Scientist: The target is the protein with UniProt accession Q9XHZ8: MGDTKVETISRLAQWRIENFGPCSFKKSDPFKVGIWNWHLSIERNRYLSVRLFPELSRVSKEQPPVAKFVLRVSNVGPNRRFYISPVYEKLLRTTDDCVWHVDSSFHGRFTIDVEFLDLKICPVNGGEASPVWPTDATMQSISTQTTLKCLSRMLEESILTDVIIHTADGTLSAHKAILSASSTVFKSMFHHDLMEKESSTIHIDDMSRESCMALLSYLYGNITQEEFWKHRLALLGAANKYDITDLKAACEESLMEDINSSNVLERLQEAWLYQLEKLKKGCLMYLFDFGKIYDVREEISSFFRQADRELMLEMFQEVLSVWKPV

The starting binder is a nanobody, numbered sequentially along its chain: EVQLLESGGGEVQPGGSLRLSCAASGFTFSSYAISWYRQAPGKQREWVSTITSGGSTNYAESVKGRFTISRDNAKNTLYLQMSSLRAEDTAVYYCAAVGFTGSTEFDYWGQGTLVTVKP

Predicted structure:
């Protein structure tokens, strides 16, 4: 059975479970993080119970771990479900010290992740716990956090801004250097202007002020997940227009996560427009899974009237590949 | 050797049209955003238009709706279709290839082609 091995990279451990259906219990092979060997185990009942514990040994008895960590469970497949535990901070001596109940039933193939946020050695005789990883932040980490705070202040307080952006419903102030460093389009626009101290004006008439602020928040390194989620479609359009490839890819991945019957046709059009192969594939797989295309039957005629002929051909070819004889 | 060679310039009446071309060689044309710039006599060089490697287009406000940028990656050629030309469009037009290679300047520039719109 090749599905008991846990792969580790730095502070992340991942257990890929290939077949959890004919049994109600599995335990992983040991994996090393810090000075301990660890196990993950799963138990199926009304819900999935996930346990994290150190392998019983002289080391774990004399120097038990105090761990701060997060557990995650996700299935594999087109209808991906993803569950995250609270952040735990626990002294882990026995199998019962960490039990996480996932309010869902998982079968077959799924993945369990452990992310160790902090890990300490706790001596049994009452001494002070010592960190497994250096708690001294590297100078690089301090420098990075300081820089992000500076960039956030530059945007929020408009410190020495040199460009005014006119959006569809308002204006924003920004820095040519930041825009130019993040986009070949802005670099081209401002090449001559960067050699002068005069303020410039640009027009981004296809974005609202709020969505353009989300774009700026991304470029200055302070966009929140909530802000990103709210403006994903506008950010996708801007990332394509201004050649911001990492943002374009992030938007595509995010839009794949919540494909449903109310948005699938719109997203298929967007994927065609922006040449997003992963999103296009995801939308097509959704539509041809267990009659889901029936759920959009009212909208499909309008969609076909607007769709590019090549997209319609590709959809038809996908139908033929799904329905071929066994 | 990298080369960008502009052509298609000439004299035209107000309201007329011209199509500029920029032939590229010596680099992977399809990987670069390519731009048109122009410089009128006695004035600073100004950005006109950019087309990204993915085909997205952007225009200066002064030419939006009148100029169309395009590229043919099979021929390594950049185009600028200019219509409704005005006297203020008189300038030497340059093409330039732009990338993120650690430089603060554009990587490659052409020699320019003159467009004159007679008053």
């Amino acid at each position: 059975m090749g599905d008991t091995k846990v792969e580790t990279i730095s502070r992340l451990a991942q257990w890929r479970i290939e077949n959890f259906g004919p049994c109600s219990f599995k335990k992983s092979d040991p994996f090393k993080v810090g000075i301990w060997n660890w196990h993950l185990s799963i138990e199926r009942n009304r819900y999935l119970s996930v346990r994290l514990f150190p392998e019983l040994s002289r080391v774990s008895k004399e120097q038990p771990p105090v761990a701060k960590f997060v557990l995650r469970v996700s299935n594999v497949g087109p209808n991906r479900r993803f569950y995250i535990s609270p952040v735990y901070e626990k002294l882990l001596r026995t199998t019962d010290d960490c039990v996480w109940h996932v309010d869902s039933s998982f079968h077959g193939r799924f993945t369990i992740d452990v992310e160790f946020l902090d890990l300490k050695i706790c001596p049994v005789n009452g001494g002070e716990a010592s960190p497994v990883w250096p708690t001294d932040a590297t100078m690089q980490s301090i420098s990075t956090q300081t820089t992000l705070k500076c960039l956030s202040r530059m945007l929020e307080e408009s410190i020495l801004t040199d460009v005014i952006i006119h959006t569809a419903d308002g204006t924003l102030s920004a820095h040519k250097a930041i825009l130019s460093a993040s986009s070949t389009v802005f670099k081209s626009m401002f090449h001559h202007d960067l050699m002068e101290k005069e303020s410039s004006t640009i027009h981004i008439d296809d974005m609202s002020r709020e969505s353009c602020m989300a774009l700026l928040s991304y470029l200055y390194g302070n966009i929140t997940q909530e802000e990103f989620w709210k403006h994903r479609l506008a950010l996708l359009g801007a990332a394509n227009k201004y050649d911001i490839t990492d943002l374009k890819a992030a938007c595509e991945e995010s839009l794949m996560e919540d494909i449903n019957s109310s948005n699938v046709l719109e997203r298929l059009q967007e994927a065609w427009l922006y040449q997003l192969e992963k999103l296009k594939k995801g939308c097509l797989m959704y539509l041809f899974d267990f009659g889901k295309i029936y759920d959009v039957r009212e909208e499909i005629s309008s969609f076909f009237r607007q769709a590019d002929r090549e997209l319609m051909l590709e959809m038809f070819q996908e139908v033929l590949s799904v329905w071929k004889p066994v | 050797e990298v080369q960008l060679l502009e052509s298609g310039g000439g004299e035209v009446q107000p309201g007329g049209s011209l199509r500029l071309s920029c032939a590229a060689s010596g680099f992977t044309f399809s990987s670069y955003a390519i731009s048109w710039y122009r410089q009128a006599p006695g004035k600073q060089r100004e950005w006109v238009s950019t087309i990204t490697s993915g085909g997205s287009t952007n225009y200066a406000e002064s030419v939006k709706g009148r100029f169309t940028i395009s590229r043919d990656n099979a021929k390594n050629t950049l185009y600028l279709q200019m219509s409704s030309l005005r006297a203020e469009d008189t300038a030497v037009y340059y093409c330039a290839a732009v990338g993120f290679t650690g430089s603060t300047e554009f990587d490659y520039w052409g020699q320019g082609t003159l467009v004159t719109v007679k008053p």

All structures and binding outcomes here are computed predictions, and none has been measured.

Could A33I/S53R cost the binder some of its grip?

Colleague: Yes, the predicted grip loosens. In the binder, CDR1's Ala33 only grazes target Thr184, and CDR2's Ser53 has no stable partner. The mutant cannot be placed reliably, so contacts don't explain the loss. The starting design remains our reference.

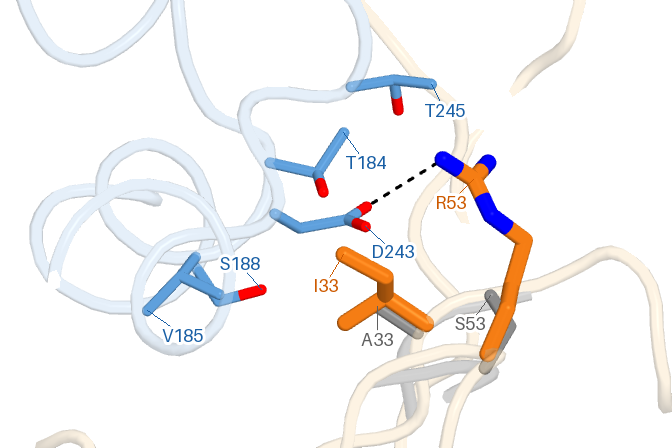
A33I/S53R near target Thr184 and Asp243, with old side chains gray, new ones orange and target residues blue. Here and below, any dashes link polar atoms that lie close in one sampled model; the description keeps to bonds found in a majority of the models.

Scientist: Should S56E/V98I/F100W be considered a gain-of-binding mutant?

Colleague: No, predicted binding falls sharply. In the reference, Ser56 hydrogen-bonds to target Asn240, while CDR3's Val98 and Phe100 rest against target Lys187, with Phe100 also covering target Ala181, Ser183 and Thr184. No dependable pose emerges, and no single swap can be blamed.

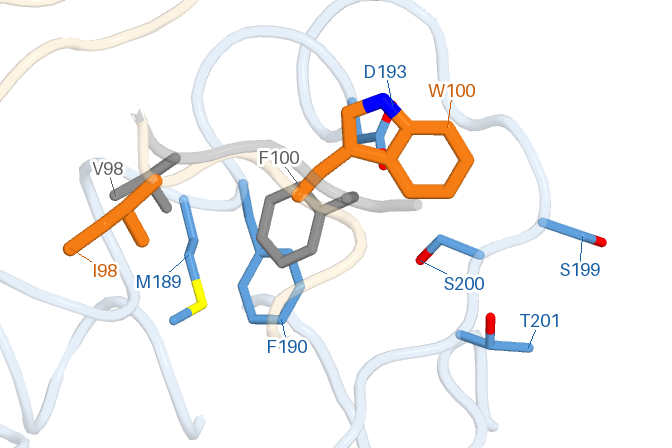
F100W and V98I, with the old binder overlaid on the new pose near target Met189, Phe190 and Asp193.

Scientist: Does V98W/F106S hurt or help binding?

Colleague: It helps in the prediction and becomes the reference. Binder Trp98 spans target Lys187, Ser188 and His191, where valine reaches only Lys187. Binder Ser106 gives up phenylalanine's contacts with the latter two, so the large indole plausibly takes over that helical surface, though the swaps aren't separated.

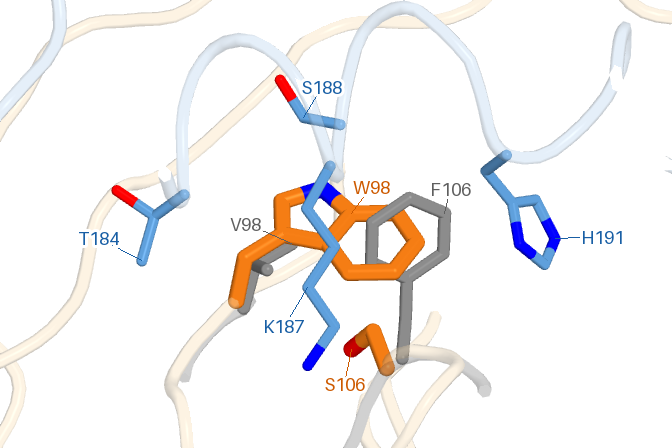
V98W/F106S beside target Lys187, Ser188 and His191.

Scientist: Frankly, is A33V/S53R/W98I bad news for binding?

Colleague: No, the prediction is neutral, and the reference stays. Binder Val33 fits against target Thr184 and Asp243, and binder Arg53 adds a salt bridge to that aspartate. However, binder Ile98 lacks tryptophan's contact with target Ser188, and neighboring hydrogen bonds shift. Gains and losses may cancel.

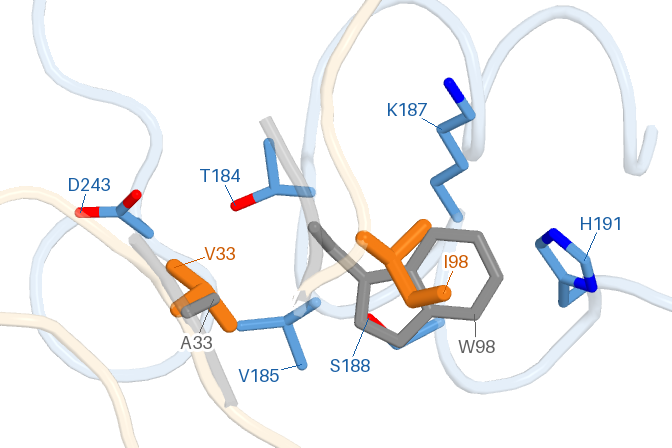
W98I and A33V with target Thr184, Lys187, His191 and Asp243.

Scientist: Should I prioritize N58E/W98T/E105A when choosing binders to make?

Colleague: No, expected binding drops steeply, with no trustworthy pose. In the reference, CDR2's Asn58 lies against target Val185, Met189 and Lys241 and hydrogen-bonds to that lysine's backbone, while binder Glu105 only brushes target Lys187. A charge at 58 may suit those partly nonpolar surroundings poorly, and threonine at 98 offers much less surface than tryptophan.

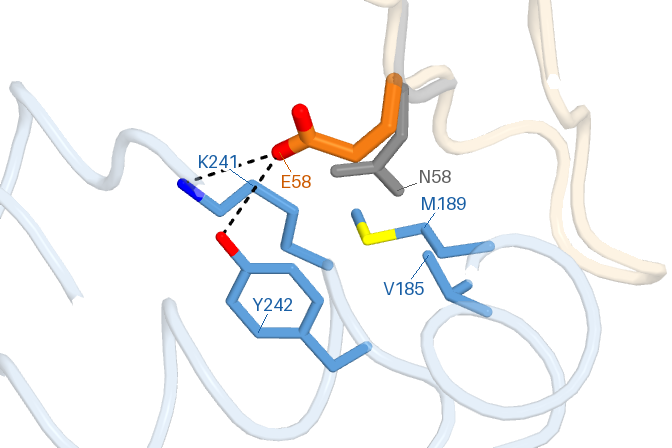
N58E among target Val185, Met189, Lys241 and Tyr242.

Scientist: Hypothetically, would S53R/W98I/F100W make this binder worse or better?

Colleague: Worse, as modelled. Binder Arg53 gains bonds to target Asp243 and Thr245, and binder Trp100 covers much the same patch as phenylalanine. Meanwhile, target Ser188 loses its contacts with binder positions 98 and 50 but gains a hydrogen bond from binder Ser35. These mixed changes don't clearly explain the decline.

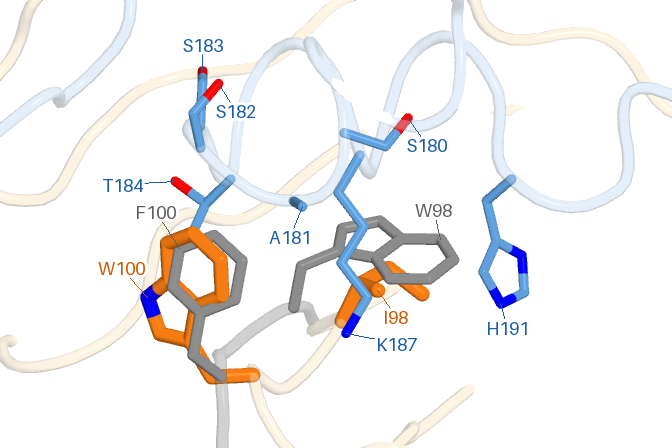
F100W and W98I with target Ala181, Thr184, Lys187 and His191.

Scientist: Could F100W alone cost the binder some grip?

Colleague: No, the predicted grip tightens, making this the reference. Like phenylalanine, binder Trp100 lies on target Ala181, Ser183, Thr184 and Lys187, although contact with target Ser182 lapses. With no new partners, the broader ring may simply fit the patch better. The earlier losses involving F100W therefore seem to depend on its sequence context.

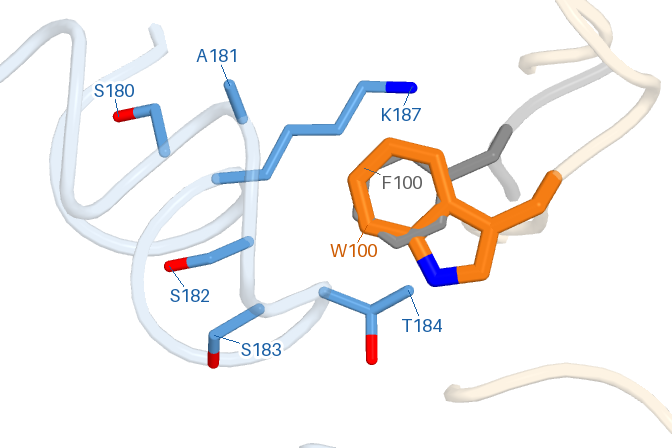
F100W beside target Ala181, Ser183, Thr184 and Lys187.

Scientist: Does S53R/W98I/S103G/S106Y count as a gain-of-binding mutant?

Colleague: No, it loses heavily in predicted binding and has no reliable placement. Of the four binder residues replaced, only Trp98 holds steady contacts, with target Lys187, Ser188 and His191. Yet Ile98 appears in an earlier neutral mutant, so the cause is unresolved.

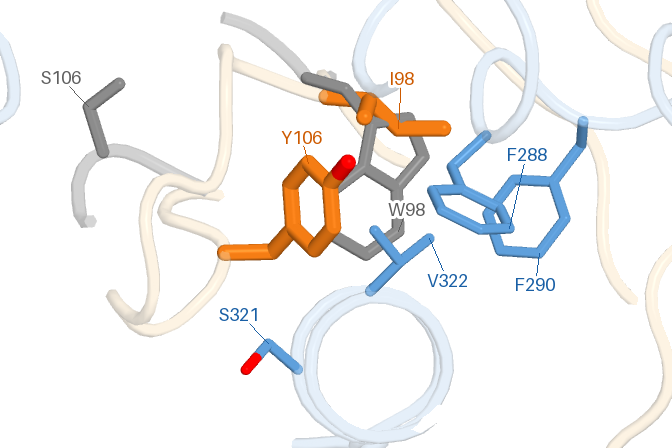
W98I and S106Y, with the old binder overlaid on the new pose near target Phe288, Phe290 and Val322.

Scientist: Tell me whether S35Y/G54S/W100T hurts or helps.

Colleague: It hurts badly in the prediction, leaving no credible pose. Binder Ser35 and Gly54 only skim target Ser188 and Gln275, respectively, whereas binder Trp100 covers a whole patch. Removing that ring could cost packing, and tyrosine at 35 could crowd the interface, but neither effect is isolated.

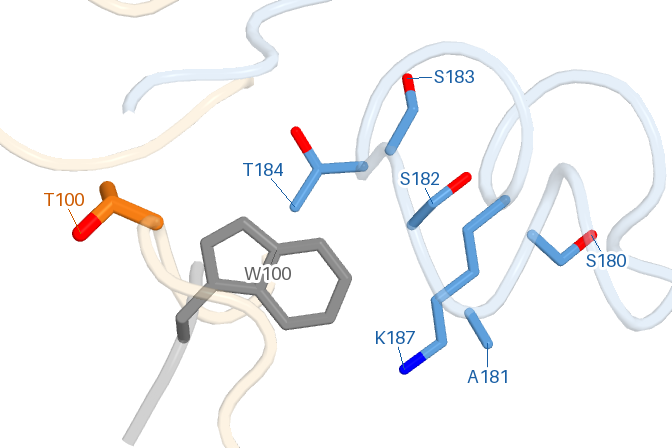
W100T near target Ala181, Ser183, Thr184 and Lys187.

Scientist: Plainly, is A33V/S53R/T104Y bad news?

Colleague: No, mildly good news: predicted binding rises slightly, and this becomes the reference. Binder Val33 settles against target Thr184, which alanine hardly reaches. Binder Arg53 forms a salt bridge with target Asp243, which short, uncharged serine cannot do. Binder position 104 goes from no stable contact to grazing target Lys187. This mutant alone can't apportion the credit.

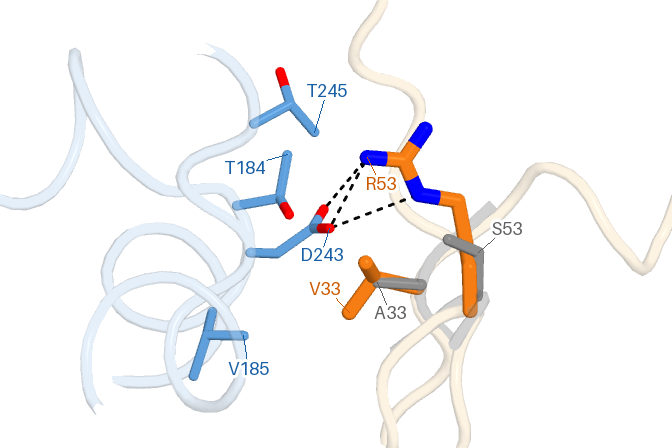
A33V and S53R with target Thr184, Val185, Asp243 and Thr245.

Scientist: Should I prioritize G54T/W98I?

Colleague: No particular reason to, as computed binding is about unchanged. Unlike glycine, binder Thr54 hydrogen-bonds to target Asn240 and leans on target Gln275. Binder Ile98 keeps target Lys187 but lets go of Ser188 and His191. The reference stands.

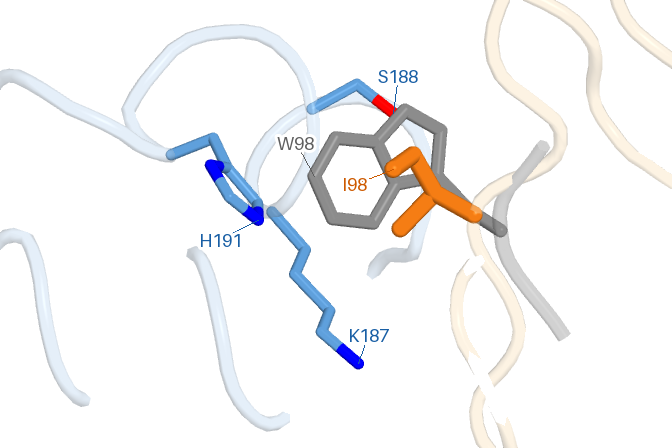
W98I beside target Lys187, Ser188 and His191.

Scientist: Would G54T by itself make binding worse or better?

Colleague: Neither, by prediction, so it isn't kept. Binder Thr54 hydrogen-bonds to target Asn240 and Gln275, but these bonds may only repay the cost of displacing water. Comparison with the previous mutant also suggests that W98I costs little in this background.

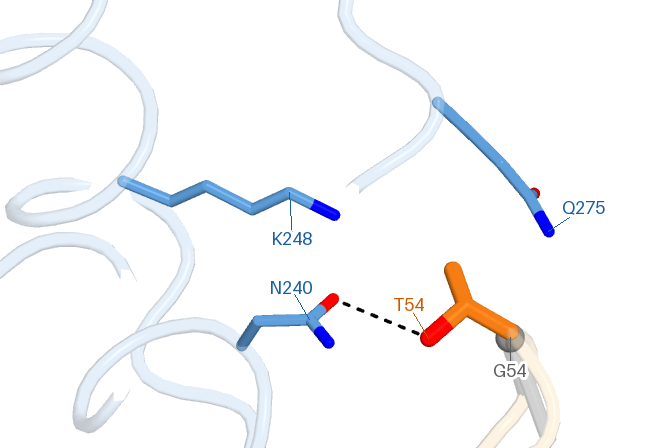
G54T near target Asn240, Lys248 and Gln275.

Scientist: Could G54T/W98I/S103G cost some grip?

Colleague: Yes, the modelled grip loosens slightly. Binder Thr54 again reaches target Asn240 and Gln275, and binder Ile98 retains only target Lys187. Binder position 103 has no lasting contact before or after. Glycine might make CDR3 floppier, but the contacts don't explain this small loss.

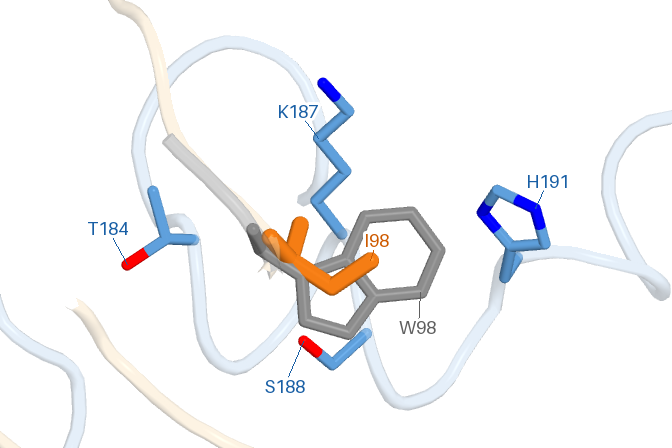
W98I with target Thr184, Lys187, Ser188 and His191.

Scientist: Is R53A a gain-of-binding swap?

Colleague: No, it loses predicted binding. Binder Arg53 pairs with target Asp243, while alanine finds no partner. This single swap suggests that the salt bridge contributes, so arginine stays.

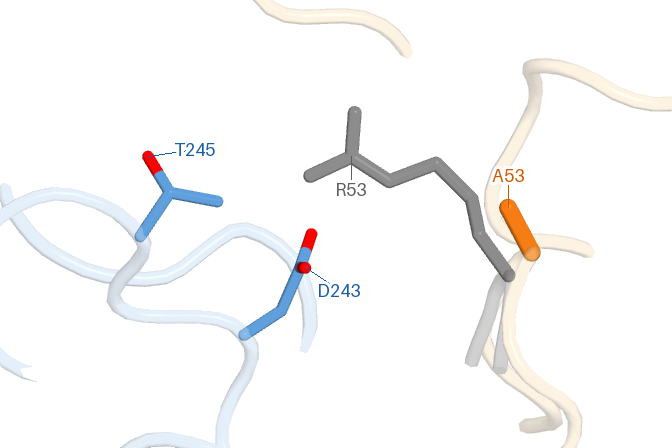
R53A beside target Asp243 and Thr245.

Scientist: Say whether G54T/K64Q/S103G hurts or helps.

Colleague: Neither, in the prediction. Binder Thr54 adds its bond to target Asn240, and framework position 64 stays unengaged. Binder Gly103 now makes a backbone hydrogen bond to target Lys187, so glycine there doesn't seem consistently harmful. The reference is unchanged.

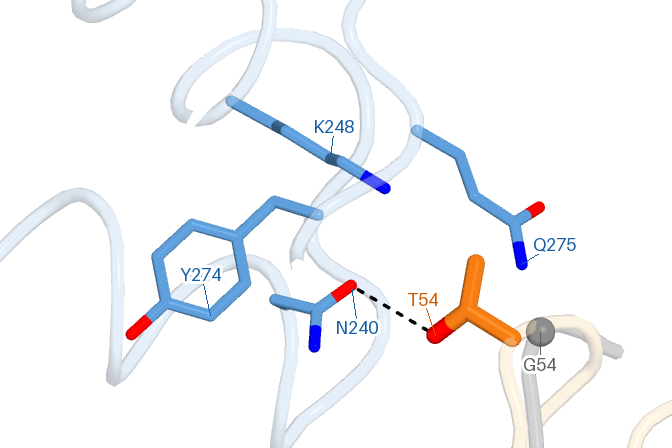
G54T with target Asn240, Tyr274 and Gln275.

Scientist: Which design is best overall?

Colleague: The one carrying A33V/S53R/V98W/F100W/T104Y/F106S. It is predicted to bind far better than the start, with moderate confidence in its interface: EVQLLESGGGEVQPGGSLRLSCAASGFTFSSYVISWYRQAPGKQREWVSTITRGGSTNYAESVKGRFTISRDNAKNTLYLQMSSLRAEDTAVYYCAAWGWTGSYESDYWGQGTLVTVKP

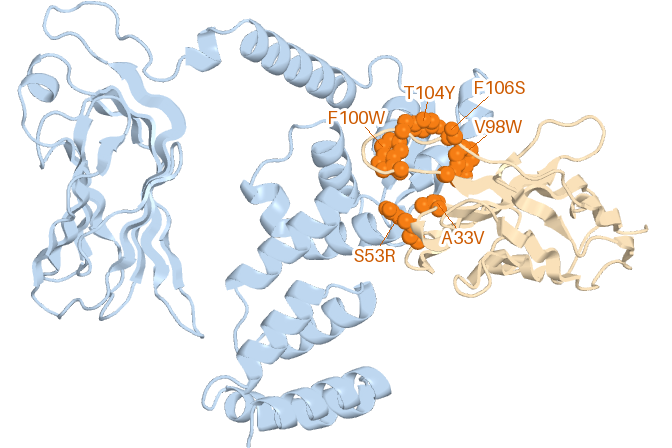
The final complex, with the target pale blue, the binder pale orange and side chains that differ from the start as orange spheres.

Scientist: What does this target want from a binder?

Colleague: The predictions favor broad aromatic side chains in CDR3: Trp100 over target Ala181 and Thr184, and Trp98 across target Lys187, Ser188 and His191, though isoleucine at 98 is sometimes tolerated. They also favor a long, positive side chain at binder 53 facing target Asp243, and accommodate a compact valine at binder 33.

Around these, the favored design keeps binder Tyr37 and Thr50 hydrogen-bonded to target Ser188, binder Trp47 against target Met189, neutral binder Asn58 bonded to target Lys241's backbone, and binder Asp107 paired with target Lys187.

On the binder, the predictions argue against trimming Arg53 to alanine. They also suggest caution with glutamate at 56 or 58, threonine at 98 or 100, isoleucine at 33 and tyrosine at 35 or 106, although each appears only alongside other swaps. Extra hydrogen bonds from position 54 bring no predicted gain.